Biochemist: The target is an N-acetylmuramoyl-L-alanine amidase from a Caloramator species, or possibly one domain of it: MDGGAVGKSGTIEKNINLEIAKKLKAYIEEGGDVCIMIREVDEGLYSQLNTLETKKRQDLKKRKDIINEYKADAFVSIHLNSFPQAQYYGAQVFYPKGDKDSELFAKIVQEELIKILNRNNKRIEKGTDDYYIIKNNNIPSILVECGFLSNPEEEKLLNDPNYQNKIAWALYYGIMKYFATYKNDTHQ

The starting design is a 66-residue minibinder: RKREFYVFAANLELAMKKFRELLGDSDDEDLRKELKEFRKILEKLRRRRLRRRRRRKIVIFIWDDR

Folding the sequences together gives this model.
């Protein structure tokens, strides 16, 4: 299935990620900022001809070119999680290990997701080296696993446009908080 | 300057609407607390935007085939 992770009832991850991203983009633009959306696709037949290392290099180059060309201020990757065990739930934010600016960004966003989604989520932000797409961007960069498609209750919520909007607002509010606390700007 | 005030006011109205939707039947104290926090954030961002002379640019990345 070309749609990414698929839930028990046939939910397609890429459709949910796109809806969340569209809603987040709308909030960012209503707030007076610029949103640049990068959508990556598996090339089908071309993917069968490429190695994993070639794919990584192409993704890294494209990401860096856009960040540099637009002089981007922050990077957010939107994903859904899935495990074989259905009991796992809760949004979690990841950042590059050792990146203090990204750690603060992730902490702020994680706290807003927990509060606004109101699912008794005990997760904290996590530093990791596992996600090459957020590494070495030279700007605050996070990856957000918005919930678990493998969890039936969360799969239902993730298909709900109102819940998608809550996620998008939590992300937006977290972004705003981060920039209000980011010390690189002149102190006020 | 008037344009920047309008953006600030519109963002506050958006936050009020959003927090009211998200808080549901919660009491007015929870709504009042969230609005106070949001107002502080908007004031800081407004002051910083006036000094930056450029808009912030946020990149959103998604995998279409995942």
């Amino acid at each position: 299935m070309d749609g990414g992770a698929v839930g028990k009832s046939g939910t397609i991850e890429k459709n949910i990620n796109l809806e969340i991203a569209k809603k987040l983009k709308a909030y960012i633009e209503e707030g007076g900022d610029v949103c640049i959306m990068i959508r990556e696709v598996d090339e089908g037949l071309y993917s069968q001809l490429n190695t994993l290392e070639t794919k990584k290099r192409q993704d890294l180059k494209k990401r860096k070119d856009i960040i540099n060309e637009y002089k981007a201020d922050a990077f957010v990757s939107i994903h859904l999680n899935s495990f074989p065990q259905a009991q796992y739930y809760g949004a979690q934010v990841f950042y590059p290990k050792g990146d203090k600016d990204s750690e603060l960004f992730a902490k702020i966003v994680q706290e807003e997701l927990i509060k606004i989604l109101n699912r008794n989520n005990k997760r904290i932000e996590k530093g990791t080296d596992d996600y090459y797409i957020i590494k070495n961007n030279n700007i605050p960069s996070i990856l957000v696993e918005c919930g678990f498609l493998s969890n039936p209750e969360e799969e239902k919520l993730l298909n709900d446009p109102n819940y998608q909007n809550k996620i998008a607002w939590a992300l937006y509010y977290g972004i705003m908080k981060y920039f209000a606390t980011y010390k690189n700007d002149t102190h006020q | 300057r008037k344009r920047e005030f309008y953006v600030f006011a519109a963002n506050l109205e958006l936050a009020m609407k959003k927090f009211r939707e998200l808080l549901g039947d919660s009491d007015d104290e929870d709504l009042r607390k969230e609005l106070k926090e949001f107002r502080k954030i908007l004031e800081k961002l407004r002051r910083r935007r006036l000094r930056r002379r450029r808009r912030r640019k946020i990149v959103i990345f998604i995998w279409d085939d995942r």

Where do they meet?

Structural biologist: The binder's strand, residues 57 to 63, runs between two target strands, pairing with Val34 to Glu40 on one side and Ala74 to Ile78 on the other. Its second and third helices cover a target helix bearing Trp169, Tyr173 and Met176. Every structure and outcome here is computed, and no binding has been measured.

Biochemist: Would Asn11→Lys, in the binder's second helix, be expected to compromise its hold?

Structural biologist: Unlikely; the predicted hold stays about the same. Asn11 only grazes the target, whereas lysine hydrogen-bonds to the backbone of target Glu30. Binder Leu14 and Lys18 lose contacts, perhaps offsetting that. The baseline stands.

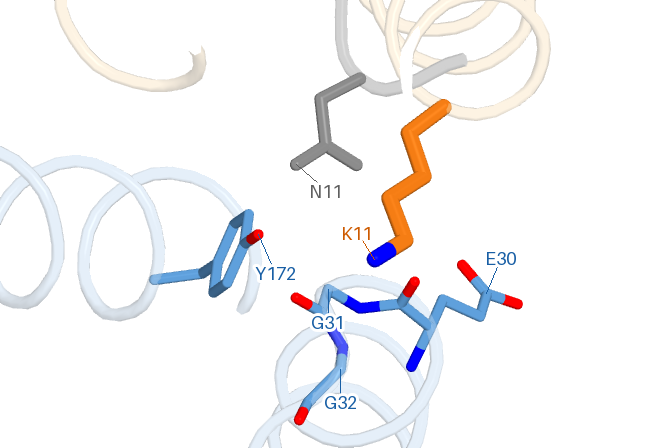
Asn11→Lys near target Glu30 and Gly31, with the old side chain gray, the new one orange and target residues blue. Each close-up shows one of several predicted models, with close polar atoms joined by dashes; a bond that most other predictions lack is treated as absent in the text.

Biochemist: Do Ile58→Pro and Val59→Ile, in the strand, reduce predicted affinity?

Structural biologist: Yes, it seems to decrease, and the pair is dropped. No reliable binding mode emerges. In the baseline, both residues make backbone hydrogen bonds to target strands. Proline lacks an amide hydrogen and fits sheets poorly, so it is the likelier cause, though untested alone.

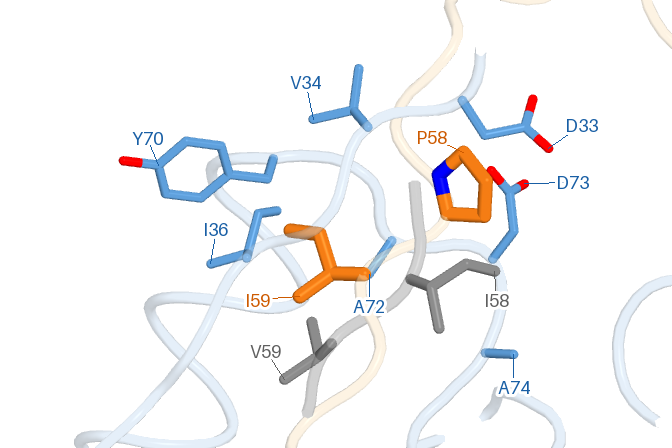
Ile58→Pro and Val59→Ile, laid onto the baseline pose near target Val34, Ile36 and Ala74.

Biochemist: Does Ala15→Lys, in the second helix, make the modelled binder less effective?

Structural biologist: No, about equally effective in the model, so the baseline stays. The position trades contact with target Trp169 for contact with Tyr27 and a salt bridge to Glu30, apparently an even exchange.

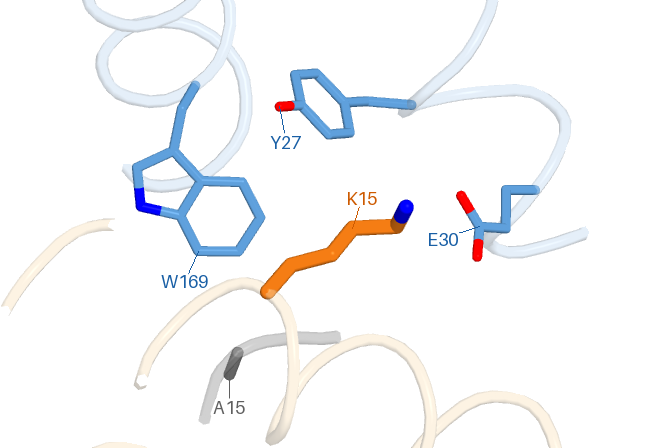
Ala15→Lys near target Tyr27, Glu30 and Trp169.

Biochemist: Would Lys18→Glu with Phe61→Ile be expected to loosen the hold?

Structural biologist: Yes, the prediction is worse, with no trustworthy placement, and both are discarded. Lys18, in the second helix, hydrogen-bonds to target Tyr27, while the strand's Phe61 lies against target Ile38, Phe75 and Ile133. Reversing the charge or removing the ring could each be responsible.

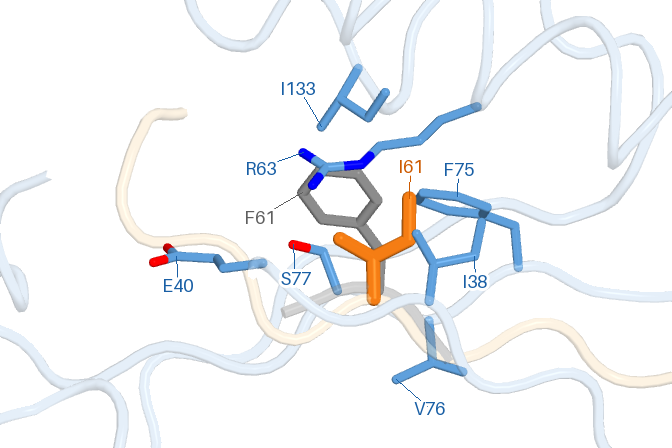
Phe61→Ile near target Ile38, Phe75 and Ile133.

Biochemist: Do Ile41→Phe and Arg51→Gly, in the third helix, lower predicted affinity?

Structural biologist: Yes, it appears to fall, so neither is kept. The complex cannot be modelled with confidence. Ile41 nestles against target Tyr173, Met176, Lys177 and Ala180, where a ring may fit less well. Arg51 has no consistent partner, but glycine could destabilize the helix.

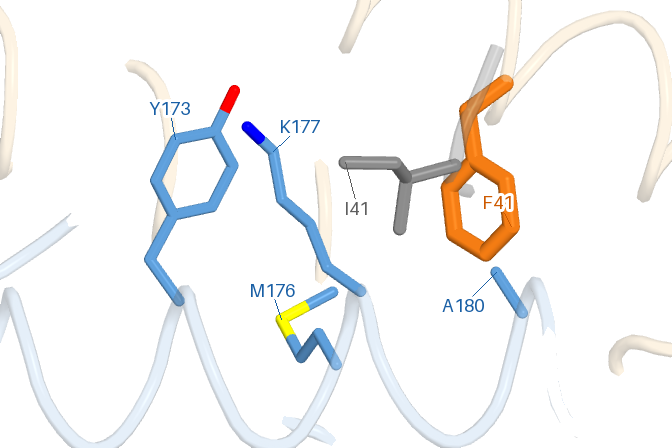
Ile41→Phe, laid onto the baseline pose near target Tyr173, Met176 and Ala180.

Biochemist: Is Glu34→Arg, in that same helix, predicted to make binding less effective?

Structural biologist: No, it is predicted to be more effective, and becomes the baseline. Glutamate pairs with target Lys115; arginine still touches that lysine but pairs with Glu112. Binder Glu37 also gains a hydrogen bond to target Tyr173. Either charge finds a partner, so the advantage may lie in arginine's reach.

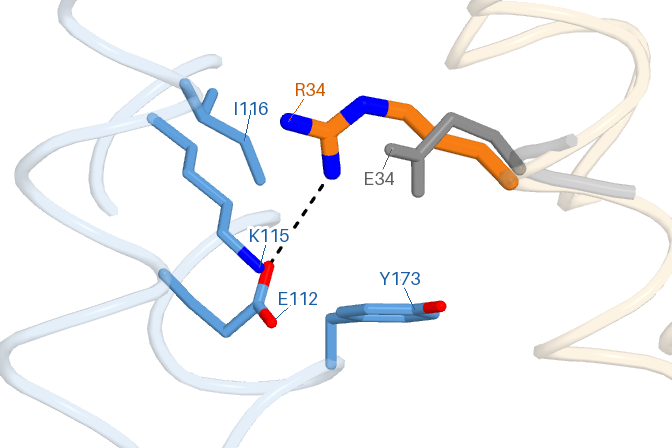
Glu34→Arg near target Glu112, Lys115 and Tyr173.

Biochemist: Would Ala15→Leu and Leu22→Val, in the second helix, likely compromise the hold?

Structural biologist: Unlikely; the predicted hold tightens, and both carry forward. Leu15 keeps alanine's contact with target Trp169 and adds Glu30 and Tyr172, while Val22 still meets Lys166 and Trp169. Binder Lys18 shifts to a salt bridge with target Glu30. Fuller hydrophobic packing plausibly helps, but the mutations share the credit.

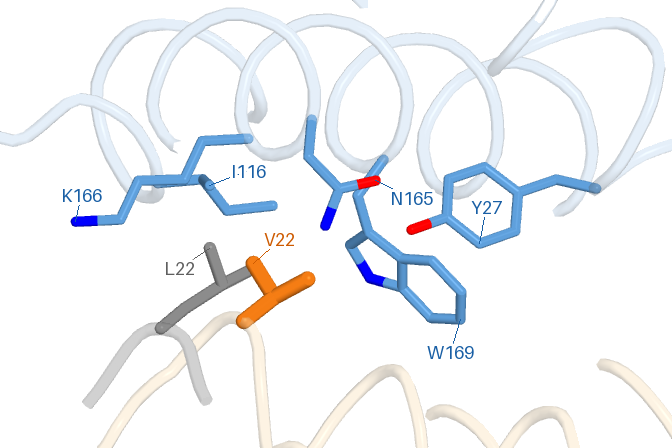
Leu22→Val near target Lys166 and Trp169.

Biochemist: Do Leu45→Phe and Ile60→Ser reduce computed affinity?

Structural biologist: Yes, it seems to drop sharply, and the baseline stays. In the strand, Ser60 keeps its backbone pairing but loses isoleucine's packing against target Leu24, Lys25, Cys35 and Ile78, probably leaving a cavity in a largely greasy pocket. In the third helix, Phe45 loses target Ala180 and may contribute too.

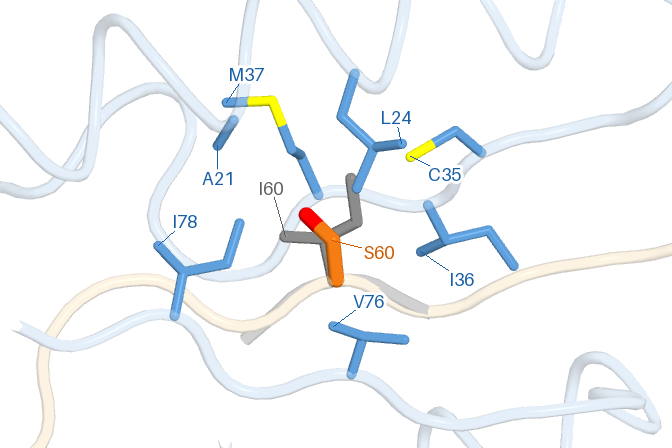
Ile60→Ser near target Leu24, Cys35 and Ile78.

Biochemist: Do Phe19→Met and Arg55→Lys leave the modelled binder less effective?

Structural biologist: No, it is predicted to do about as well, and the baseline is unchanged. Helical Met19 covers target Trp169 and Tyr173 as phenylalanine does, and Lys55, in the loop before the strand, still touches target Val34. Both preserve the side chain's general character.

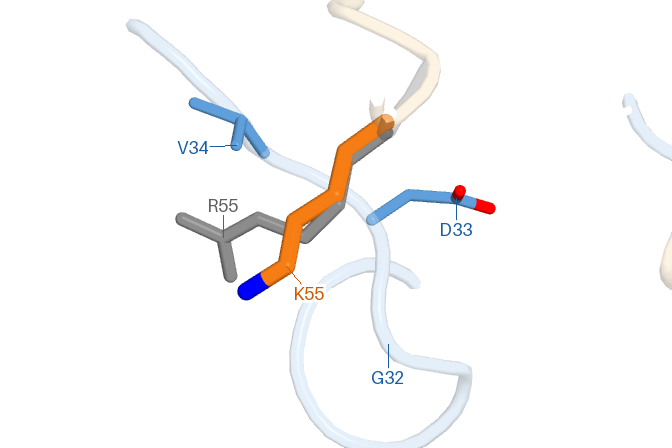
Arg55→Lys near target Asp33 and Val34.

Biochemist: Would Phe8→Gly, Leu45→Val and Arg56→Leu be expected to weaken the hold?

Structural biologist: Unlikely; the modelled hold tightens, giving a new baseline. Loop position 8 has no stable contact either way. Val45 keeps target Met176 and Ala180 but releases Phe179. Leu56, before the strand, retains its backbone bonds and Phe179 contact while giving up a salt bridge to target Asp33, which binder Arg49 now pairs with. The contacts don't reveal which mutation helps.

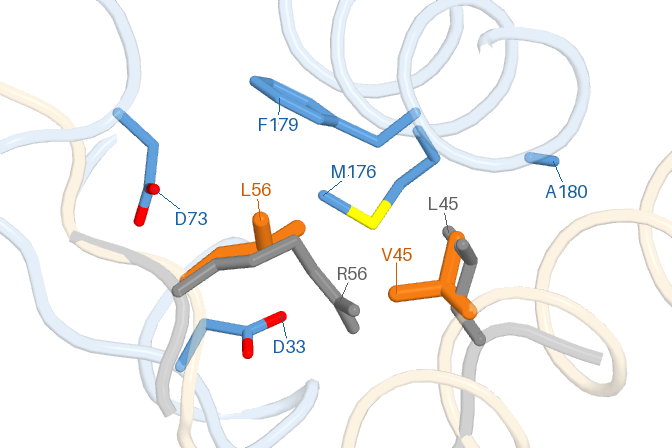
Leu45→Val and Arg56→Leu near target Asp33, Met176 and Phe179.

Biochemist: Does Ile41→Phe, now with Arg52→Ser, reduce predicted affinity?

Structural biologist: Yes, it seems to decrease, so both are dropped. Phe41 touches the same target residues as isoleucine, while Ser52, further along the helix, loses arginine's salt bridge to target Asp185. Binder Glu37 also loses its bridge to target Lys177. Phe41 appears in both this setback and an earlier one, but never alone.

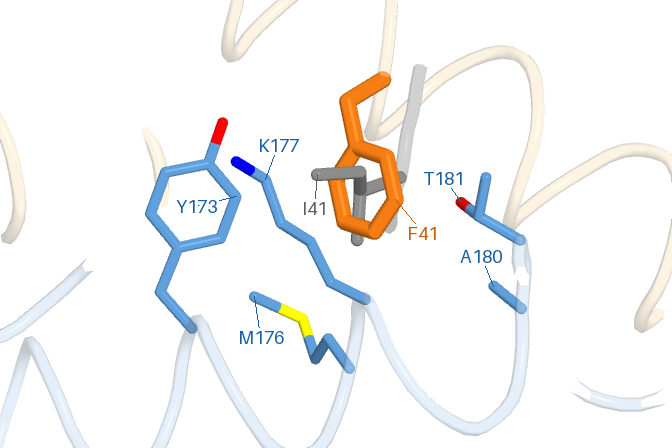
Ile41→Phe near target Tyr173, Met176, Lys177 and Ala180.

Biochemist: Are Trp63→Pro and Arg66→Gln predicted to make binding less effective?

Structural biologist: No, the prediction is about level, and the baseline remains. Trp63 rests on target His79 and Tyr132, whereas proline hardly touches anything; position 66 has no lasting contact either way. Proline is presumably tolerated because position 63 lies at the strand's end, beyond the main pairing.

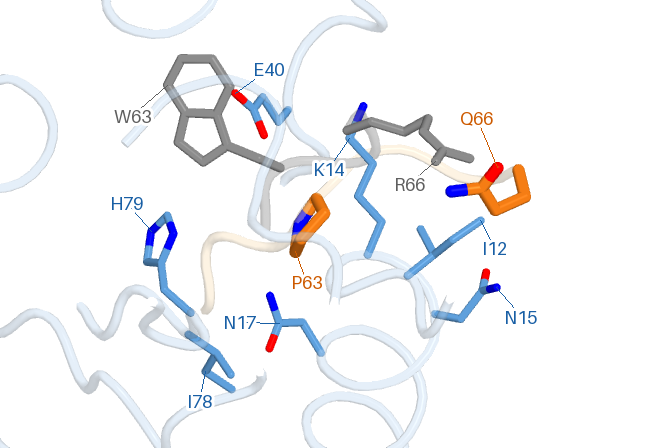
Trp63→Pro and Arg66→Gln near target Asn17, Glu40 and His79.

Biochemist: Would Phe38→Leu and Phe61→His likely compromise the hold?

Structural biologist: Unlikely; it is predicted to tighten, and this candidate becomes the baseline. His61 keeps phenylalanine's packing and adds hydrogen bonds to target Glu40 and Ser77, so a polar ring seems to suit this partly polar pocket. Helical Leu38 keeps target Trp169 and Tyr173 but leaves Tyr172. Neither mutation is tested separately.

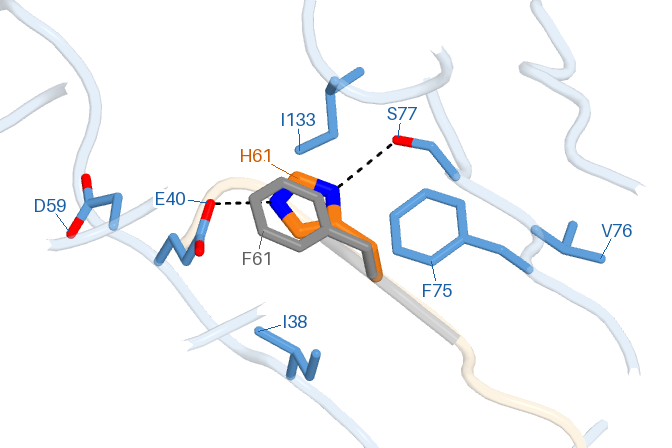
Phe61→His near target Glu40, Phe75 and Ser77.

Biochemist: Do Lys2→Val, Lys57→Arg and Asp65→Pro lower computed affinity?

Structural biologist: No, it seems steady, and the baseline stays. Position 2, in the first helix, has no regular target contact. Arg57 keeps the strand's backbone bonds to target Asp73. In the tail, Pro65 exchanges aspartate's contacts around target Asp42 for a backbone bond to Lys14.

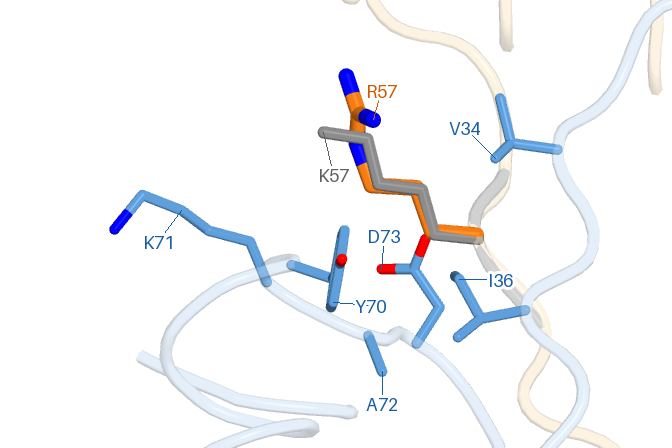
Lys57→Arg near target Val34, Lys71 and Asp73.

Biochemist: Do Arg49→His and Val59→Ala make the modelled binder less effective?

Structural biologist: Yes, less effective in the model, so neither is retained. Helical Arg49 forms a salt bridge with target Asp33 and bonds to the Gly31 backbone; histidine manages only a hydrogen bond to Asp33. Ala59 stays paired in the sheet but no longer reaches target Ile36 and Ile38. Either loss could matter.

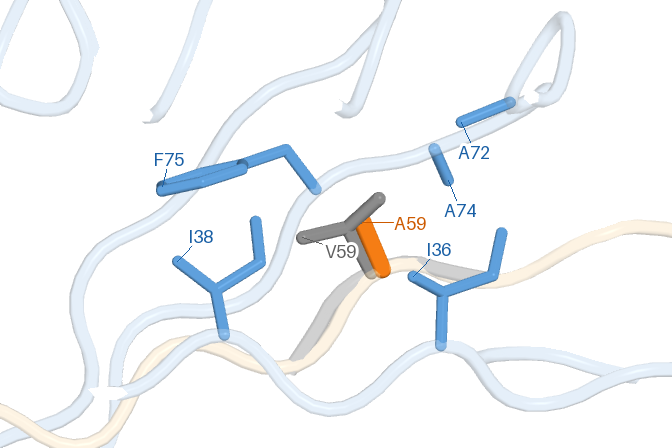
Val59→Ala near target Ile36, Ile38 and Phe75.

Biochemist: Would Lys57→Arg alone be expected to loosen the hold?

Structural biologist: Unlikely; the predicted hold barely changes, and so the baseline stands. Arginine loses lysine's hydrogen bond to the backbone of target Tyr70 but keeps Val34 and Asp73, suggesting that bond is dispensable.

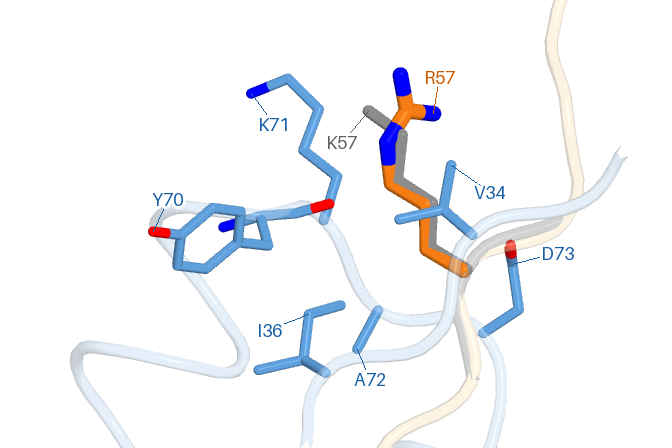
Lys57→Arg near target Val34, Tyr70 and Asp73.

Biochemist: Do Arg34→Leu, Glu37→Lys and Lys57→Glu reduce predicted affinity?

Structural biologist: Yes, it seems to fall steeply, and all are discarded. Leu34 loses the salt bridge to target Glu112. Lys37 loses glutamate's bonds to target Tyr173 and Lys177, and brings a like charge toward the latter. Glu57 keeps its backbone pairing, though it puts an acid near target Asp73. The lost helix contacts are a plausible cause, but no mutation is isolated.

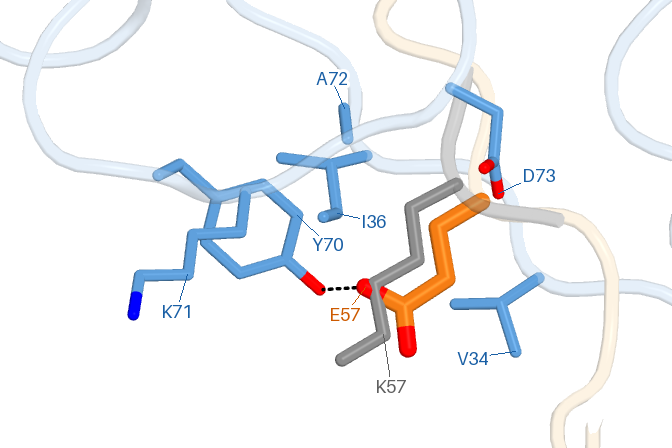
Lys57→Glu near target Tyr70, Ala72 and Asp73.

Biochemist: Which design comes out best overall?

Structural biologist: The one carrying Phe8→Gly, Ala15→Leu, Leu22→Val, Glu34→Arg, Phe38→Leu, Leu45→Val, Arg56→Leu and Phe61→His. It is predicted to bind far better than the start, with a confidently modelled interface.

Its sequence is: RKREFYVGAANLELLMKKFREVLGDSDDEDLRKRLKELRKILEKVRRRRLRRRRRLKIVIHIWDDR

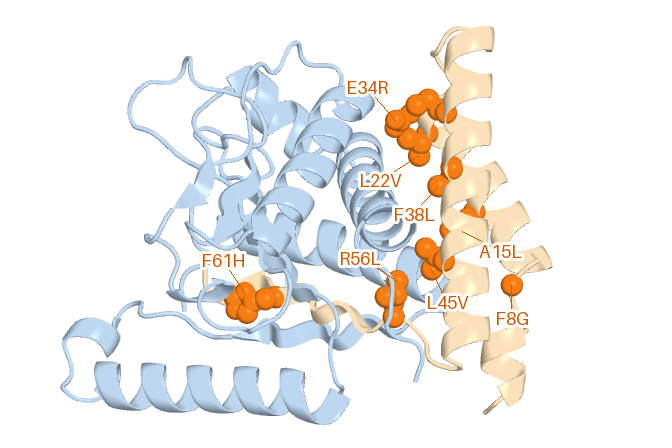
The final complex, with the target pale blue, the binder pale orange and side chains that differ from the start as orange spheres.

Biochemist: What does this target want from a binder?

Structural biologist: The predictions favor a strand paired along both edges, with branched hydrophobic side chains at binder positions 58, 59, 60 and 62, and at 61 a ring such as histidine that can hydrogen-bond to target Glu40 and Ser77. On the helices, they favor hydrophobic residues at 15, 19, 22, 38, 41 and 45, mostly aliphatic, covering the target face from Trp169 to Ala180. Around these, they favor binder Lys18, Arg34, Glu37, Arg49 and Arg52 opposite target Glu30, Glu112, Lys177, Asp33 and Asp185, respectively.

Since the setbacks all involve combined mutations, the cautions are inferences: avoid proline within the paired strand, small side chains at 59 or 60, phenylalanine at 41 or 45, and removing or reversing those charges. The binder's tail seems tolerant, as does swapping lysine and arginine at 55 or 57.